Target, the bacterial ribonuclease VapC: MIAVDTNLLVYAHRRESRYHGAAASIMRGLAEGNDVWAIPWPCCYEFLSVVTNRRIWKENATSQEQSWRQLTAWTSSPSVRLIGETEDFTQILERFVLRPRVIGGVVHDARIAAICVAHGVDALLTRDRDFSLFPELRTSNPIPDTHHQQPRP

Starting design, an 88-residue minibinder: SLEKLKAKMKKAVAKHYKMVEKALNDPNITEKEFDKILKKFEKKAIKELKKIVKGAPDADVILPMHARYVKRRMEDAKKELKKLKAQQ

Structure prediction before any mutation:
Amino acid sequence: MIAVDTNLLVYAHRRESRYHGAAASIMRGLAEGNDVWAIPWPCCYEFLSVVTNRRIWKENATSQEQSWRQLTAWTSSPSVRLIGETEDFTQILERFVLRPRVIGGVVHDARIAAICVAHGVDALLTRDRDFSLFPELRTSNPIPDTHHQQPRP
Amino acid sequence: SLEKLKAKMKKAVAKHYKMVEKALNDPNITEKEFDKILKKFEKKAIKELKKIVKGAPDADVILPMHARYVKRRMEDAKKELKKLKAQQ
């Protein structure tokens, strides 16, 4: 099961993004396909928070109504699962937050990683978020960068 | 709720897809006959999806998503037929 991180949602939503075409194509392929895929609930929340933020986008911020409509378009997919904290999430989270450098805002990344691991996610698709502190979660950057490609070993 | 609506819509698509499954199991089916069955599947599936989603909140975003899902099912069925014919 493939999961999708917030940054792909934002790129797929914002037509002016340089990554919009690639991100929209990825989301369309997942949402219209028959293979089960996932969006972590924290990523749904973060999407709504980011795209409505007038401090980031000013006049180009998405309205509350349009942000919900966009999320509904994805969550209405026949193949998507919205994944959240499970009964065993606390045990996984404890292991992750007790690691060195898992402090402050990085705890949010630990939360996403713990949810993905608890649900048996095969890979989280992300462009901009570093999950190297949580190697139990495989990540993949599905968007090519024609100017600043950084091959991952 | 959206989850209840999704369950109804998935069931409707699966119900109408049975004619496509039957056609894929027919070793003598031609591409022309199969294309007719796919068009019938699409027509019946979209008609029922429109009925299910009628009056629902956000119908104008939900229905296009499921219509594209139906199109993707047809594309995958065409690929499956080519694969099966190549194995004969």

The site spanned two target helices and their adjoining loops, from Ala31 to Asn34 and from Arg69 to Pro78. The binder met it mainly through helix 3, the preceding loop and the start of helix 1. No binding measurements were used here; all structures and effects are predictions. Each mutant changed binder residues in the template, the best design up to that point.

## Mutant 1

Tyrosine 69 in helix 3, which hydrogen-bonded to target Asn34 and rested on target Pro78, was changed to glutamate. The substitution sharply reduced predicted affinity, and no reliable complex was obtained. Glutamate probably failed to replace the ring's packing and brought negative charge near target Glu32.

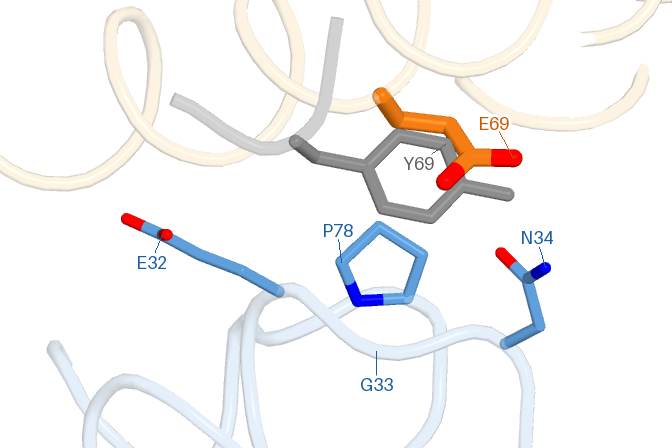
Tyrosine 69 to glutamate, with the old side chain gray, the new one orange, and target Glu32, Gly33, Asn34 and Pro78 blue. Only one of the repeated predictions is pictured each time, with dashes for its possible hydrogen bonds; a bond that most other predictions lack is treated as absent in the text.

## Mutant 2

Proline 27, a loop residue with no stable target contact, was changed to glycine. Predicted affinity went up, and this mutant became the template. Glycine made no contact either, so the interface did not explain the gain.

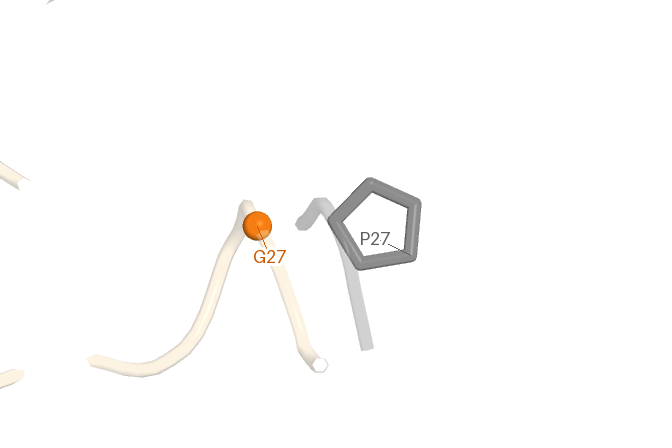
Proline 27 to glycine, with no target residue near enough to show.

## Mutant 3

Aspartate 58, in the loop before helix 3, lay against target Thr72 and was changed to tyrosine. Introducing it increased predicted affinity, and the change was kept. The ring reached target Trp68 and Arg69 as well as Thr72, although binder His66 left target Ser76. Broader packing against these large side chains was the likely benefit.

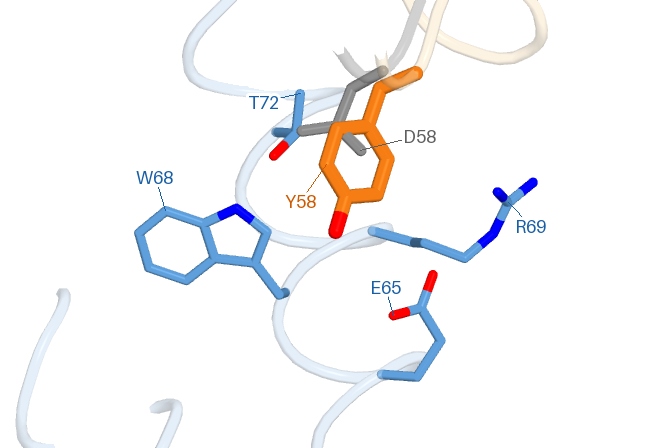
Aspartate 58 to tyrosine, beside target Glu65, Trp68, Arg69 and Thr72.

## Mutant 4

The changes were methionine 19 to proline in helix 1, glutamate 42 to glutamine and isoleucine 46 to leucine in helix 2, and valine 61 to isoleucine in helix 3. Only Val61 had touched the target, at Ala73. When these entered the template, modelled binding improved, and all were carried forward. Ile61 covered target Arg69, Thr72 and Ala73, but its contribution could not be separated from the others.

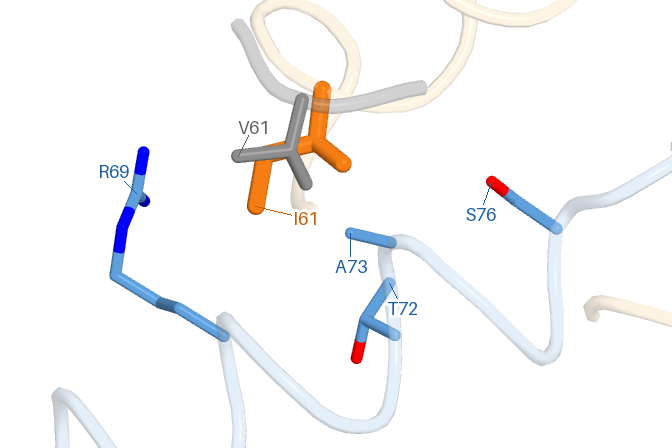
Valine 61 to isoleucine, beside target Arg69, Thr72, Ala73 and Ser76.

## Mutant 5

This mutant combined tyrosine 58 to methionine, isoleucine 61 to leucine and methionine 65 to valine. The first two residues had covered target Trp68, Arg69, Thr72 and Ala73, and the third, in helix 3, target Ala31, Ser77 and Pro78. Given these changes, expected binding was greatly diminished, with no dependable docking position. The replacements were all hydrophobic, which suggested that shape and reach also mattered.

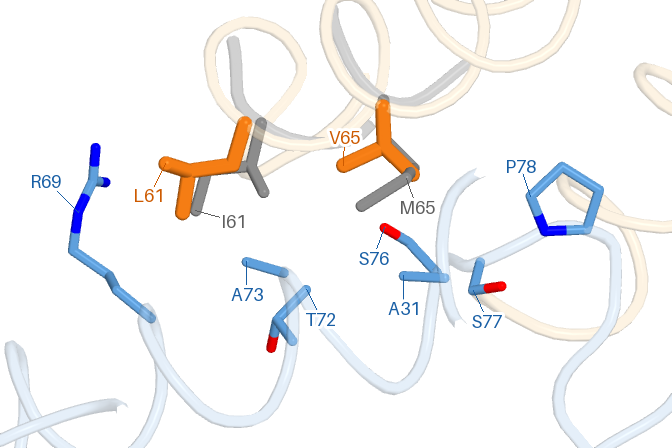
Methionine 65 to valine and isoleucine 61 to leucine, with target Ala31, Arg69, Thr72, Ala73 and Ser76 to Pro78.

## Mutant 6

Arginine 72 in helix 3, which lay along target Glu32 and Gly33, was changed to tyrosine. This was predicted to hurt binding badly. Tyrosine kept both contacts and added target Asn34, while binder Ile61 lost target Thr72. The extra contact probably could not make up for removing a positive charge beside the glutamate.

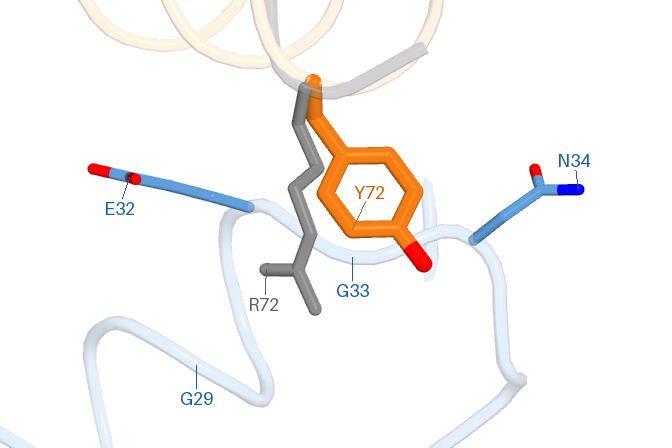
Arginine 72 to tyrosine, near target Gly29, Glu32, Gly33 and Asn34.

## Mutant 7

The changes were glutamate 21 to asparagine in helix 1, valine 53 to threonine in helix 2, and aspartate 60 to proline and aspartate 76 to glutamine in helix 3. Only Asp60 had a steady contact, a salt bridge to target Arg69. The substitutions greatly reduced predicted affinity, leaving the binder's placement uncertain. Loss of that bridge was one plausible cause, though effects on the fold could not be excluded.

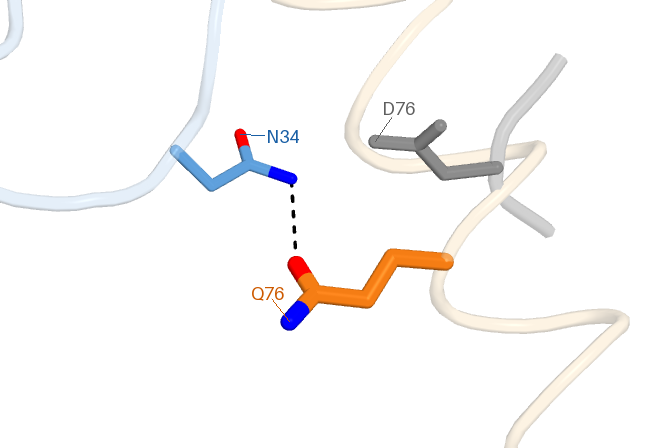
Aspartate 76 to glutamine, near target Asn34.

## Mutant 8

Helix 3 received isoleucine 61 to valine, isoleucine 62 to leucine, arginine 68 to glutamine and tyrosine 69 to histidine. In order, the old residues had covered target Arg69, Thr72 and Ala73, grazed Ser76, formed a salt bridge with Glu32, and contacted Gly33, Asn34 and Pro78. Predicted affinity went down.

Val61 retained only target Ala73, and Leu62 still grazed target Ser76. Gln68 touched target Glu32 without the salt bridge, and His69 hydrogen-bonded to that residue's backbone instead of to target Asn34. These altered polar contacts may have been responsible, but neither was tested alone.

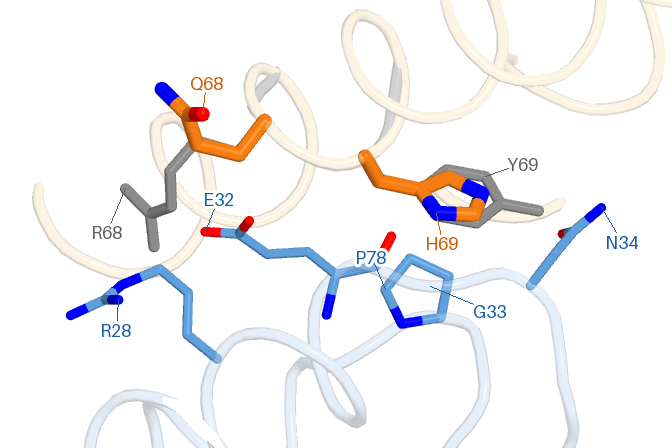
Tyrosine 69 to histidine and arginine 68 to glutamine, with target Arg28, Glu32, Gly33, Asn34 and Pro78.

## Mutant 9

Lysine 78 in helix 3, which had no lasting target contact, was changed to arginine. Introducing it left predicted affinity about the same, and it was not kept. Arginine preserved the charge and likewise stayed off the interface.

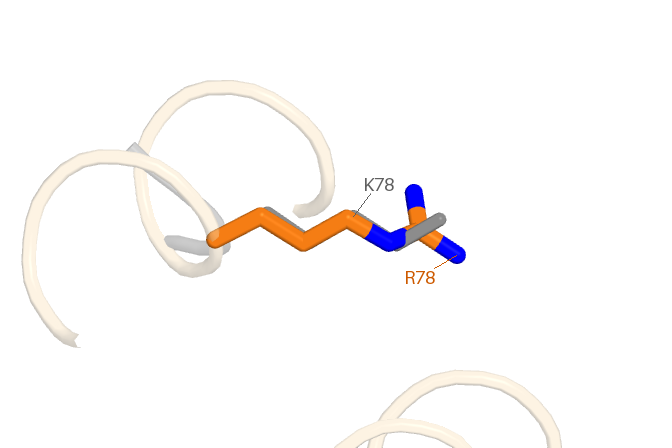
Lysine 78 to arginine, with no target residue within drawing range.

## Mutant 10

Phenylalanine 34 to leucine in helix 2 accompanied isoleucine 61 to valine and proline 64 to glycine in helix 3. Only Ile61 had engaged the target, at Arg69, Thr72 and Ala73. With these in the template, modelled binding improved, and all were retained.

Val61 held the same contacts. Binder Tyr69 gained packing on target Glu32 and binder Arg73 a hydrogen bond to its backbone, while binder Tyr58, Met65 and Tyr69 each gave up some packing elsewhere. Removing a helical proline may have let helix 3 settle differently, though no change was isolated.

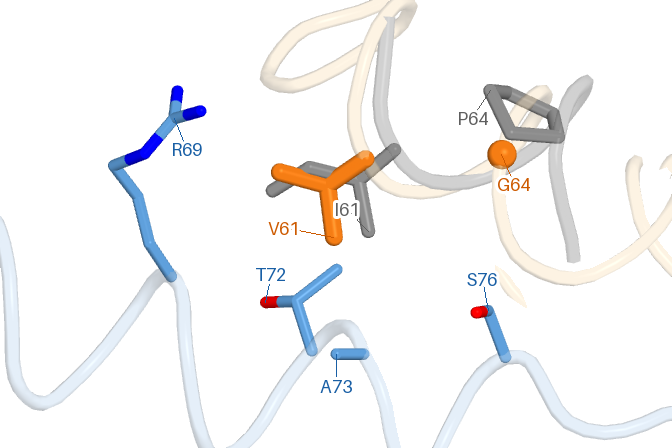
Isoleucine 61 to valine and proline 64 to glycine, with target Arg69, Thr72, Ala73 and Ser76.

## Mutant 11

Helix 3 received aspartate 60 to asparagine, tyrosine 69 to tryptophan and arginine 73 to lysine. Asp60 had paired with target Arg69, Tyr69 had contacted target Glu32, Asn34 and Pro78, and Arg73 target Glu32 and Asn34. Given these changes, expected binding was diminished. Asn60 lost the salt bridge, Trp69 kept the Asn34 hydrogen bond and Pro78 packing but left Glu32, and Lys73 only brushed Asn34. Any of these losses could have contributed.

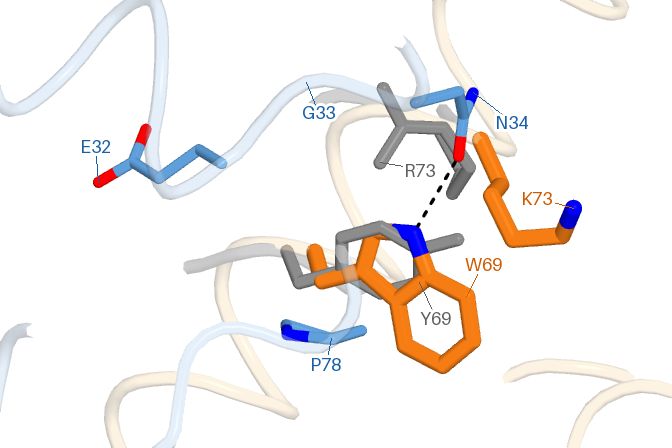
Tyrosine 69 to tryptophan and arginine 73 to lysine, with target Glu32, Gly33, Asn34 and Pro78.

## Mutant 12

Arginine 73, which hydrogen-bonded to the backbone of target Glu32 and lay against target Asn34, was changed to leucine. This was predicted to hurt binding. Leucine scarcely reached Asn34, and binder Tyr69 lost its Glu32 contact. Since lysine had also missed the backbone bond, arginine's length and guanidinium group probably suited this loop.

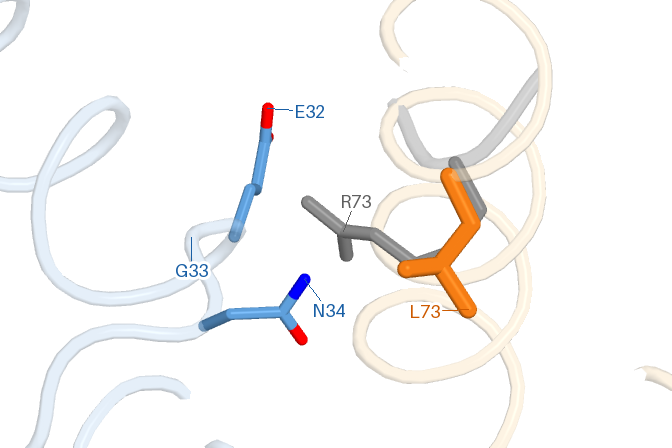
Arginine 73 to leucine, beside target Glu32, Gly33 and Asn34.

## Mutant 13

Glycine 27 to proline in the loop was combined with leucine 46 to isoleucine and glutamate 48 to aspartate in helix 2. None of these positions had steadily touched the target. The substitutions were roughly neutral for predicted affinity and were not adopted. No contacts appeared, and the earlier advantage of Gly27 was not evident in this combination.

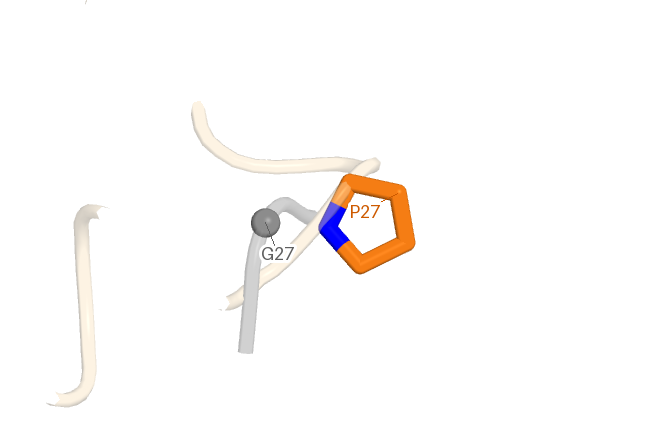
Glycine 27 to proline, too far from the target for any of its residues to appear.

## Mutant 14

Isoleucine 62 in helix 3, which rested on target Ser76, was changed to leucine. Predicted affinity stayed about level, and the template was unchanged. Leucine lightly touched target Thr72 and Ser76, while helix 1 traded contacts at target Thr75 and Ser77 for ones at Pro78. The position appeared to tolerate either isomer.

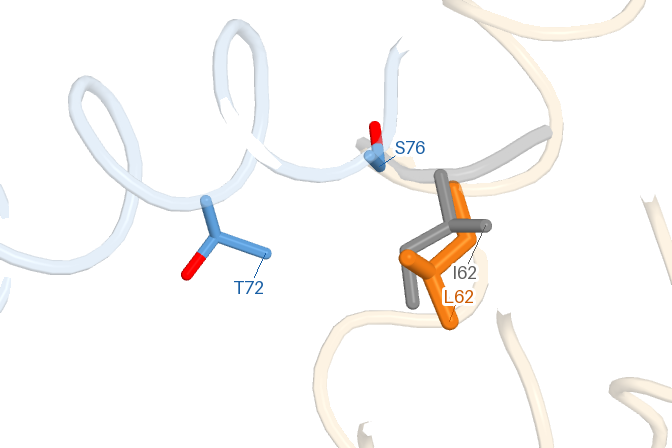
Isoleucine 62 to leucine, beside target Thr72 and Ser76.

## Mutant 15

The changes were lysine 10 to arginine in helix 1, valine 61 to isoleucine, isoleucine 62 to phenylalanine and tyrosine 69 to glycine. In order, the old residues had grazed target Pro78, covered Arg69, Thr72 and Ala73, rested on Ser76, and contacted Glu32, Asn34 and Pro78. Introducing them greatly decreased predicted affinity.

The first three positions kept their partners, but Gly69 only skimmed target Glu32, and binder Leu2 and Lys6 lost packing on target Thr75. Removal of the tyrosine was the likeliest cause, consistent with mutant 1, though it was not isolated here.

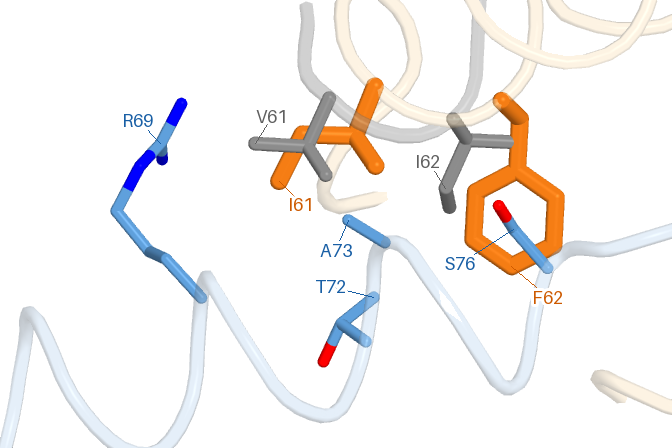
Valine 61 to isoleucine and isoleucine 62 to phenylalanine, with target Arg69, Thr72, Ala73 and Ser76.

## Mutant 16

Methionine 65, which spanned target Ala31 and Ser77, was changed to alanine. With this in the template, modelled binding weakened. Alanine reached only target Ser76, and binder Tyr69 lost packing on target Asn34. A long side chain was probably needed to bridge both parts of the site.

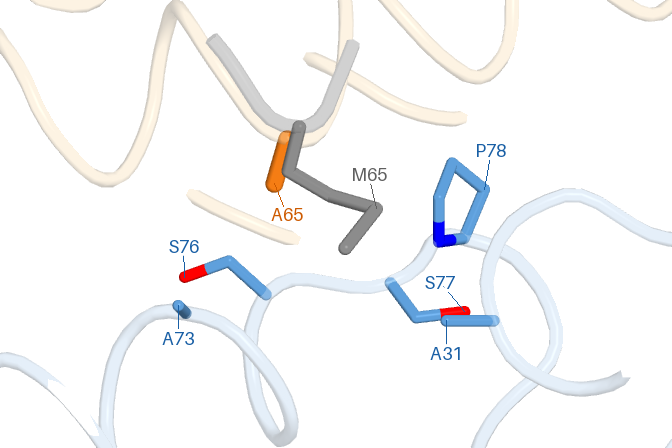
Methionine 65 to alanine, with target Ala31, Ala73, Ser76, Ser77 and Pro78.

## Final design and target preferences

Mutant 10 was the best overall, with a confidently modelled interface and far better predicted binding than the start. It carried Pro19, Gly27, Leu34, Gln42, Leu46, Tyr58 and Gly64, of which only Tyr58 steadily contacted the target.

Final sequence: SLEKLKAKMKKAVAKHYKPVEKALNDGNITEKELDKILKKFQKKALKELKKIVKGAPYADVILGMHARYVKRRMEDAKKELKKLKAQQ

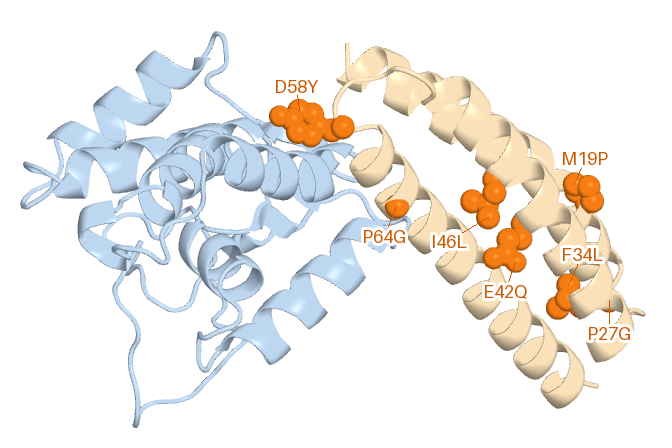
The final complex, with the target pale blue, the binder pale orange and side chains differing from the start as orange spheres.

The predictions favored an aromatic binder residue at 58, where Tyr58 finally lay against target Glu65, Trp68 and Arg69 and hydrogen-bonded to Glu65. Along that target helix, valine or isoleucine suited binder position 61, and isoleucine or leucine position 62. Binder Met65 supplied the reach to target Ala31 and Ser77, while binder Leu2 and Lys6, never varied, held target Thr75 to Ser77.

Around target Glu32 to Asn34, the predictions favored binder Tyr69, which combined a hydrogen bond with packing on target Pro78, and arginines at binder positions 72 and 73. The salt bridges from binder Asp60 to target Arg69 and binder Arg68 to target Glu32 also seemed worth keeping, although they were removed only alongside other changes. The changes to avoid were shortening Met65, replacing Tyr69, and removing positive charge beside target Glu32.